A phenylalanine sits on one of the helices of this HEAT repeat domain-containing protein from Sphingobacteriaceae, with other aromatic rings nearby and acidic side chains on either side. That patch is the site for a 67-residue minibinder.

The target sequence: MKDNDLKTYRQMLDALQFKELEYALGKLSFGDRKDAIHLLAYNSDTDESNLTIYTFLQSLLYKHESVEVHFFASQVMAFTLNHVDKAELIGLFHALRASELDPQDADILEYLLYFNHIPEKLLGDGKAIEIAKQVILKKPESKAAQLTLAKLAYK

The starting binder: MKKRKKRLLKLMEQLAEQALFFDSPVVREPLLRYFRIVLAEYLSASDGDEISPEEARKLRRLYRPLE

Structure prediction before any mutation:
Amino acid sequence: MKDNDLKTYRQMLDALQFKELEYALGKLSFGDRKDAIHLLAYNSDTDESNLTIYTFLQSLLYKHESVEVHFFASQVMAFTLNHVDKAELIGLFHALRASELDPQDADILEYLLYFNHIPEKLLGDGKAIEIAKQVILKKPESKAAQLTLAKLAYK
Amino acid sequence: MKKRKKRLLKLMEQLAEQALFFDSPVVREPLLRYFRIVLAEYLSASDGDEISPEEARKLRRLYRPLE
Repeated sequence: MKDNDLKTYRQMLDALQFKELEYALGKLSFGDRKDAIHLLAYNSDTDESNLTIYTFLQSLLYKHESVEVHFFASQVMAFTLNHVDKAELIGLFHALRASELDPQDADILEYLLYFNHIPEKLLGDGKAIEIAKQVILKKPESKAAQLTLAKLAYK
Repeated sequence: MKKRKKRLLKLMEQLAEQALFFDSPVVREPLLRYFRIVLAEYLSASDGDEISPEEARKLRRLYRPLE
């Protein structure tokens, strides 16, 4: 993705031109679109976080709620912006919502275990054990689920 | 520049830790893709010169387990 394109996307975001931004990002491959959103969320040149990117993602969900956008919003908040107060909690909300929309997806269930793995334990141990057991039934090789059960099931 | 490099390094450390926690490509691939972007920005922040041997070892320790 070119630097001039990123500058244009930032201008659209800062001007709250969400329809224009969605259209412009829609021309990118799936991977490049994800990359652009991470770079819009955190500008390493200026050490600035732009929470308006979260508002943009929510506008997409409001128009058409999807597992994909919830999952990506969770990753942006829990990883890219995790230095922002309460960002990991916002990430958990979107992860839970993604799981509600696709309850059989073992990858989303495995992802939820991260929120128990972090020191804050935003996802409680009882829920994490329950989820890890479900993950193991579908993905016996899941290291995240195995680790969760090993750490928690003996207490 | 040094503040930027410190932030980028901390972000790389977090992404590497998170990627190692997951087996799923659905979760792991976006993290690895973003890690590579952050790494490229870190190297660019070095003004094109080769990074120090100490920096190189630190970056290799982060990158190697992700391979």

Every structure here is computed, and every change in binding reflects how a prediction model rates the interface, with nothing measured. Each candidate makes one or more swaps in the template, the best design so far, and is compared with it.

## A longer acid at position 23

What does D23E do in the binder's loop between helices 1 and 2? It ranks worse. Glutamate keeps the charge and adds one carbon, but the model cannot place either this candidate or the starting binder reliably, so no contact accounts for the drop.

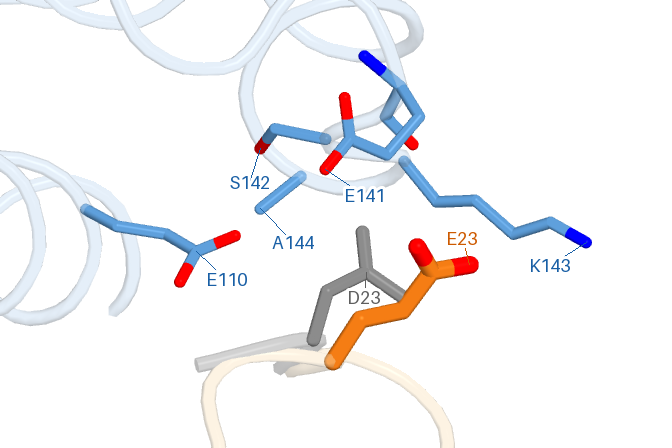
D23E beside target Glu110 and Lys143, with the old side chain gray, the new one orange and target residues blue. In every panel, a dashed line is a polar contact in that particular model; some don't hold up in repeat predictions, and the text doesn't count them.

## Serine at position 8

How does the binder respond to L8S in helix 1? Predicted binding is essentially unchanged. A greasy side chain becomes small and polar, the pose remains uncertain, and the template keeps its leucine.

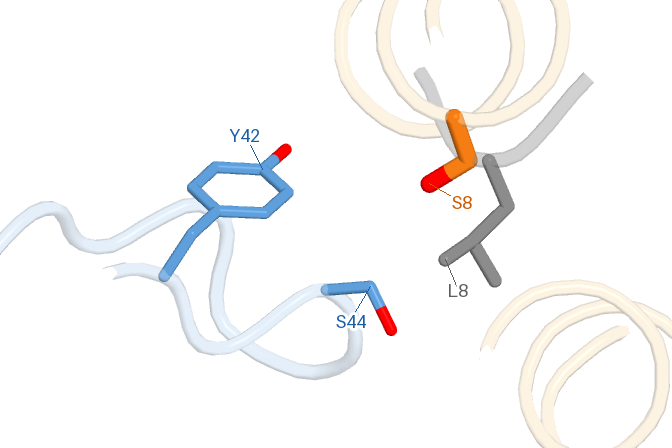
L8S, with target Tyr42 and Ser44.

## Serine at position 7

And what about R7S, one residue earlier? This candidate comes out behind in the prediction. Losing a positive charge could matter against an acidic surface, though without a dependable pose that is only a guess.

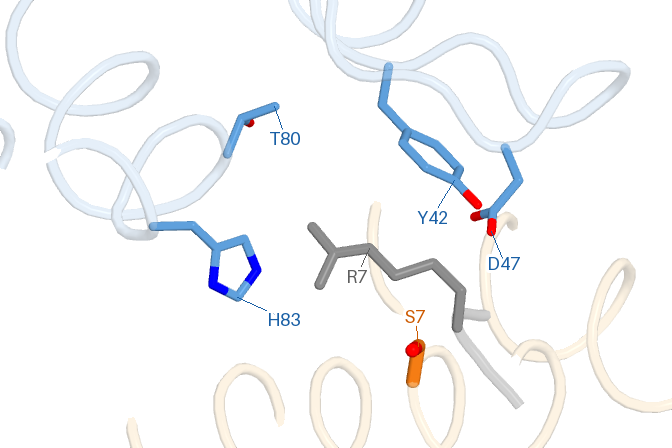
R7S, with target Tyr42, Asp47, Thr80 and His83.

## New rings along helix 1

What happens when L8Y, E17H and F21H arrive together? The candidate ranks worse. These swaps replace a leucine, an acid and a nonpolar ring with polar aromatics. The binder still has no settled position, and the blame cannot be divided among them.

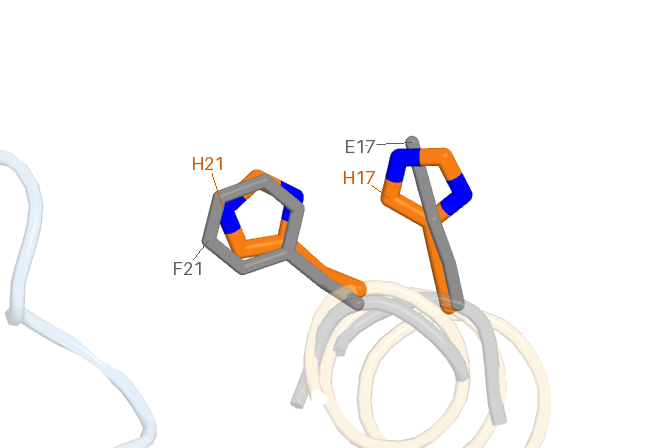
E17H and F21H, with the old binder laid onto the new pose and no target residue close enough to draw.

## Valine at position 31

Does L31V in helix 2 make a difference? The prediction hardly moves. Valine is shorter than leucine but still hydrophobic, and the placement stays too uncertain to say what either touches. Leu31 remains.

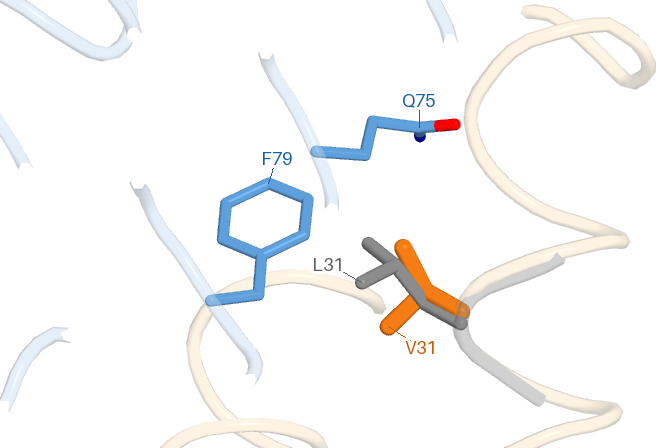
L31V, with target Gln75 and Phe79.

## Aspartate at position 34

What does Y34D do a turn further along helix 2? Predicted binding is reduced. A broad ring gives way to a short acid, which generally suits a helix poorly, but there are still no trustworthy contacts to explain the result. The starting binder remains the template.

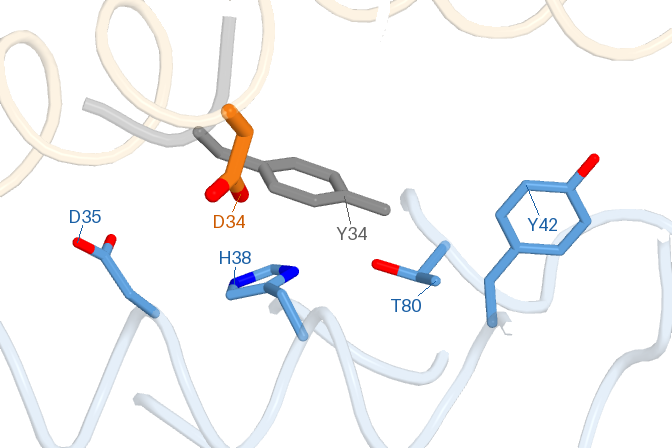
Y34D, with target Asp35, His38, Tyr42 and Thr80.

## Lysine at position 11

How does L11K fare in helix 1? It ranks far better and becomes the template. The binder now takes up a well-defined pose, with Lys11 hydrogen-bonding to the backbone of target Phe79 and to Asn82 in the loop just after it.

A lysine ends in an amino group that can donate hydrogen bonds to carbonyl oxygens, something leucine's side chain cannot do. Reaching those polar partners plausibly fixes helix 1 in place.

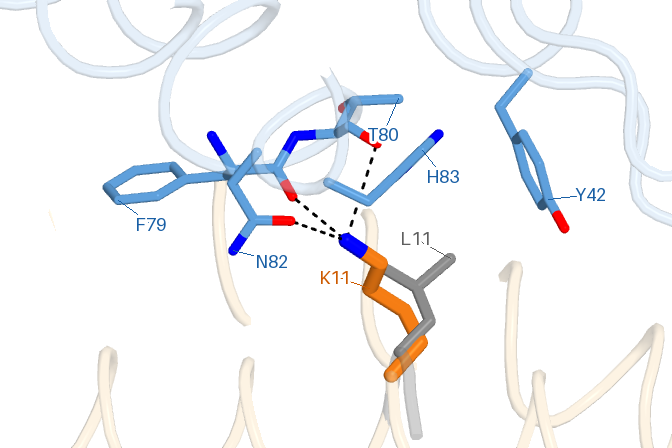
L11K, with target Phe79, Thr80 and Asn82.

## Isoleucine at position 18

What comes of Q18I, two turns along the same helix? Predicted binding is improved, and the swap joins the template. Gln18 lies against target Phe79 and Tyr114 and hydrogen-bonds to the tyrosine. Ile18 gives up that bond but stays against both rings, while binder Ile37 picks up a contact with target His38. A hydrocarbon side chain seems to suit this aromatic patch better than an amide does.

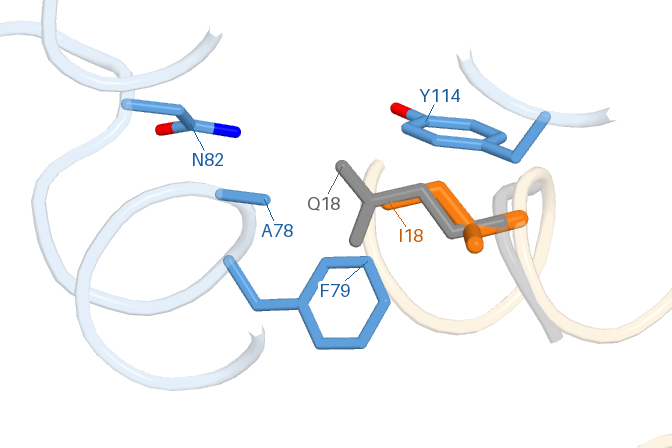
Q18I, with target Phe79 and Tyr114.

## Positions 23, 24 and 26

What if D23S, S24A and V26N reshape the loop and the start of helix 2? The candidate ranks far worse. Ser23 hydrogen-bonds to target Glu110 but loses the aspartate's hold on Lys143, including a salt bridge. Ala24 cannot make the serine's side-chain hydrogen bond to Asp107, and Asn26 only grazes Phe71, Gln75 and Asp107, where valine rested against Phe71 and Asp107.

Binder Pro30 also loses touch with target Gln75. The whole stretch appears to loosen, though no single swap can be blamed.

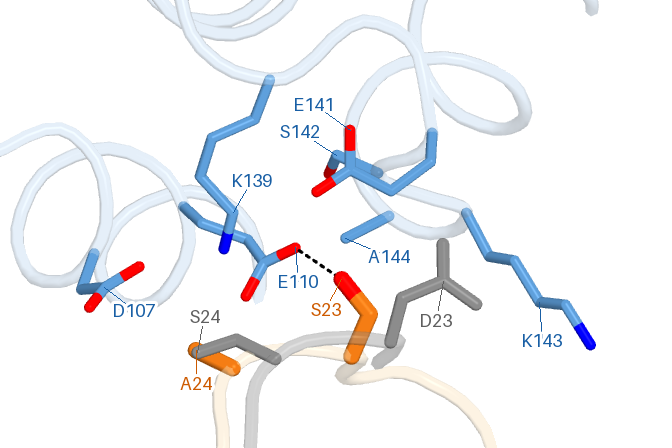
D23S and S24A, with target Asp107, Glu110 and Lys143.

## Tyrosine at position 7

How does R7Y compare with the template? It comes out behind in the prediction. Binder Arg7 forms a salt bridge with target Asp47 and hydrogen-bonds to Tyr42 and the backbone of Ser44. Tyr7 instead leans on Tyr42 and bonds to His83. Serine also ranked worse here, which suggests that this acidic loop favors a long, positively charged partner.

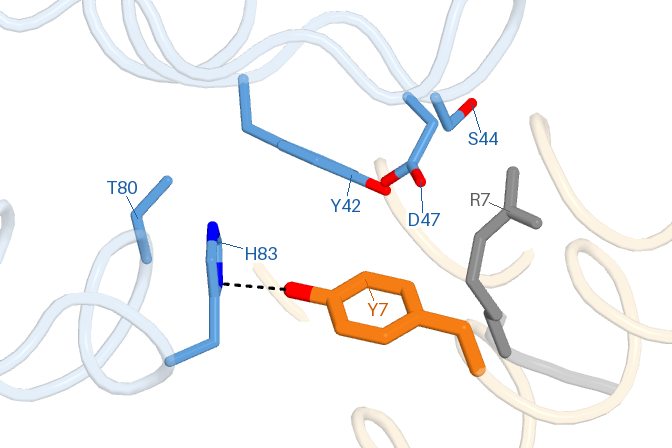
R7Y, with target Tyr42, Ser44, Asp47 and His83.

## Positions 4, 23 and 30

What is the combined effect of R4K, D23E and P30A? Predicted binding is about unchanged, so the template stands. In helix 1, Lys4 keeps the arginine's salt bridge to target Asp45 but drops its hydrogen bond to Ser44. In helix 2, Ala30 touches Gln75 as proline did.

Glu23 still lies against target Lys143, without the aspartate's salt bridge or hydrogen bonds. New contacts from binder Leu15 to Phe79 and from binder Arg33 to Lys34 may offset those losses.

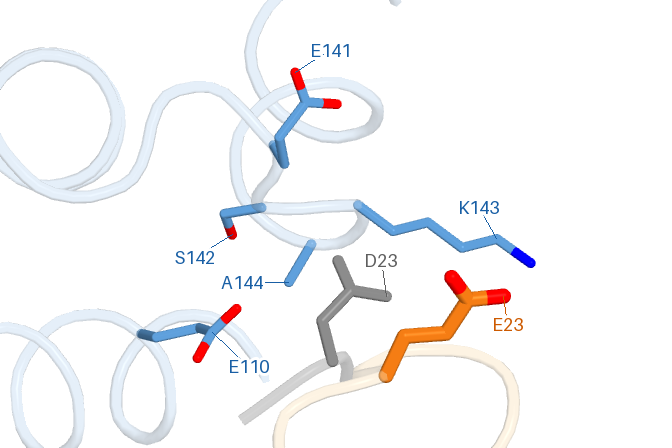
D23E, with target Glu110 and Lys143.

## Charge reversal at position 33

What does R33D do to helix 2? The candidate ranks about the same and is not kept. Arg33 forms a salt bridge with target Asp35 and hydrogen-bonds to the backbone of Gly31, whereas Asp33 makes no lasting contact. Those interactions evidently count for little in the prediction, perhaps because they lie at the edge of the site, where water competes for charged groups.

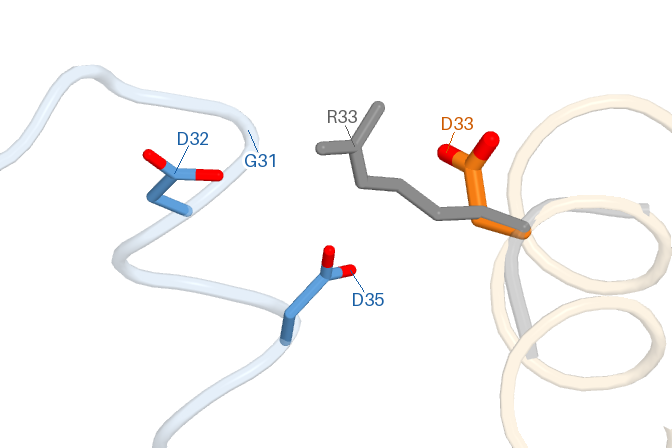
R33D, with target Gly31, Asp32 and Asp35.

## Positions 23, 26 and 30

How do D23S, V26N and P30N work as a set? They come out ahead in the prediction, and all three enter the template. Ser23 trades the aspartate's contacts with target Lys143 for hydrogen bonds to Glu110 and Lys139. Asn26 stays against Phe71 and bonds to Gln75. Where Pro30 simply touched Gln75, Asn30 hydrogen-bonds to both Gln75 and Lys34 and also meets Phe72. Binder Phe21 gains a backbone-to-backbone bond with target Ala144.

D23S and V26N ranked far worse when paired with S24A, so their value depends on their neighbors. Amides can both donate and accept hydrogen bonds, and the two asparagines may steady each other around Gln75. Removing a proline may also relax helix 2, but the credit belongs to the set.

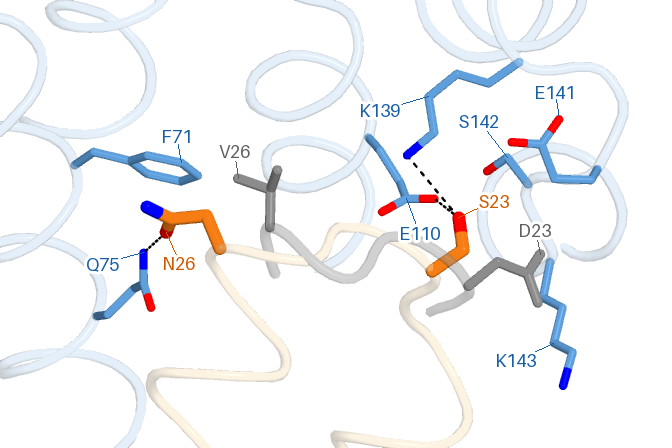
D23S and V26N, with target Phe71, Gln75, Glu110 and Lys139.

## Serine at position 11

What happens with K11S in helix 1? Predicted binding is sharply reduced. Ser11 holds no steady contact, so the lysine's bonds to target Phe79 and Asn82 disappear. Binder Arg4 and Arg7 also lose hydrogen bonds, to Ser44 and Tyr42 respectively. Leucine lacks a polar tip and serine lacks reach, which suggests that this position needs both.

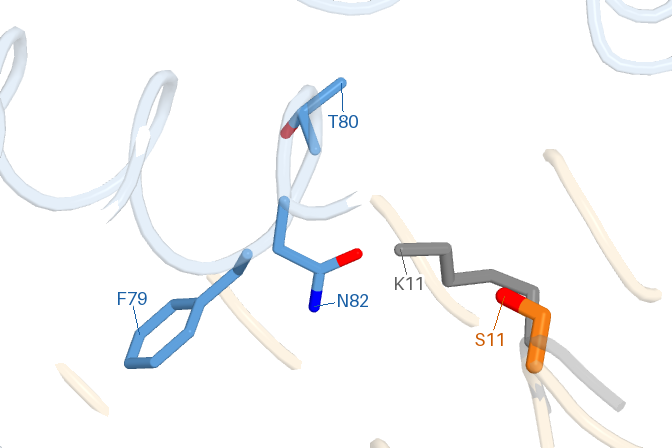
K11S, with target Phe79, Thr80 and Asn82.

## Positions 4, 24 and 25

Where do R4T, S24N and P25Y leave the design? It ranks worse. Thr4 just brushes target Ser44, giving up the arginine's hydrogen bonds there and its salt bridge to Asp45. Asn24 keeps the serine's contacts and adds a bond to the backbone of Asp107, while Tyr25 loses the proline's faint touch on that residue.

Binder Ser23 also loses its backbone bond to Glu110. The missing charge at position 4 is a plausible cause, but this candidate does not isolate it.

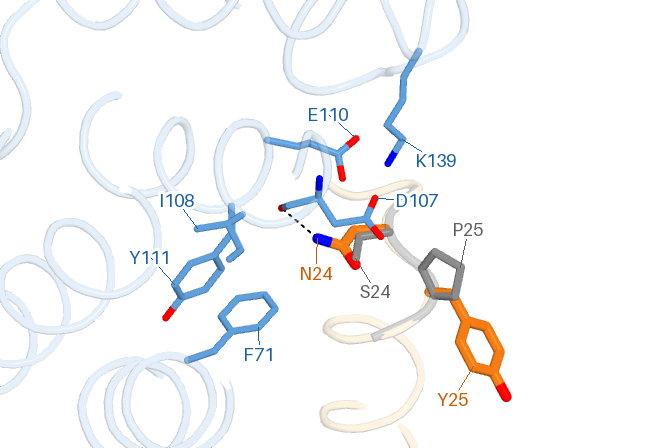
S24N and P25Y, with target Asp107, Glu110 and Tyr111.

## Alanine at position 24

What does S24A do on its own in the loop? Predicted binding holds about level, and the template keeps serine. Both residues rest against target Asp107 and bond to Glu110 through their backbone, which needs no hydroxyl. Ser24 had already lost its hydrogen bond to Asp107 in this template, so the swap may be more harmless here than it was in the earlier combination.

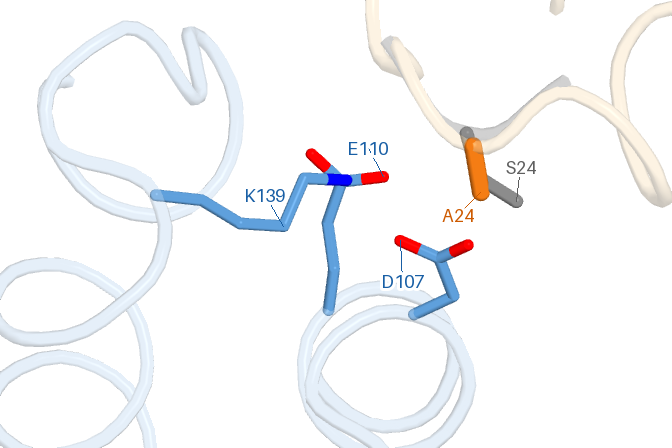
S24A, with target Asp107, Glu110 and Lys139.

## Glutamate at position 14

Does Q14E in helix 1 shift the ranking? It stays about the same, and the swap is not adopted. Gln14 and Glu14 both hydrogen-bond to target Asn82. They have similar reach and each can accept a bond from an amide, which probably explains why the added charge matters so little.

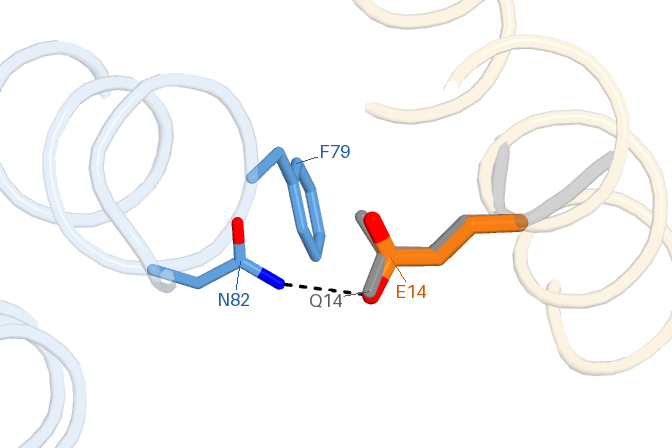
Q14E, with target Phe79 and Asn82.

## What this target favors

The best design carries L11K, Q18I, D23S, V26N and P30N. It ranks far better than the start, and the model is confident in its interface.

Its sequence: MKKRKKRLLKKMEQLAEIALFFSSPNVRENLLRYFRIVLAEYLSASDGDEISPEEARKLRRLYRPLE

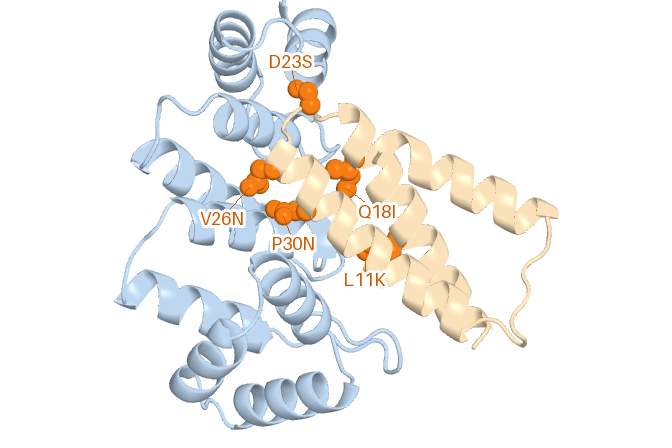
The final complex, with the target pale blue, the binder pale orange and the side chains that differ from the start as orange spheres.

Above all, the predictions favor a long hydrogen-bond donor at binder position 11, where lysine reaches the target's Phe79 backbone and Asn82. Further toward the binder's N terminus they favor positive charges facing the acidic loop, with Arg7 against Asp47 and Arg4 against Asp45. The evidence is firmer for position 7, since position 4 changes only alongside other swaps.

The middle of the modelled interface is hydrophobic. Binder Ile18, Phe22, Val27 and Leu31 gather around target Phe79, while Phe21 lies against Leu113, Tyr114, His117, Ala144 and Leu147. Among these, Ile18 has direct support from a single swap on a defined pose. Around that core the predictions favor small polar residues as a group: Ser23 toward Glu110 and Lys139, and Asn26 and Asn30 toward Gln75.

Binder positions 14, 24 and 33 tolerate the single swaps tried. The predictions disfavor leucine or serine at 11, serine or tyrosine at 7, and aspartate in place of Tyr34, which in the final model rests on target His38 and Thr80. They also argue against changing the loop and the start of helix 2 piecemeal, since the same swaps there can rank far worse or better depending on what accompanies them.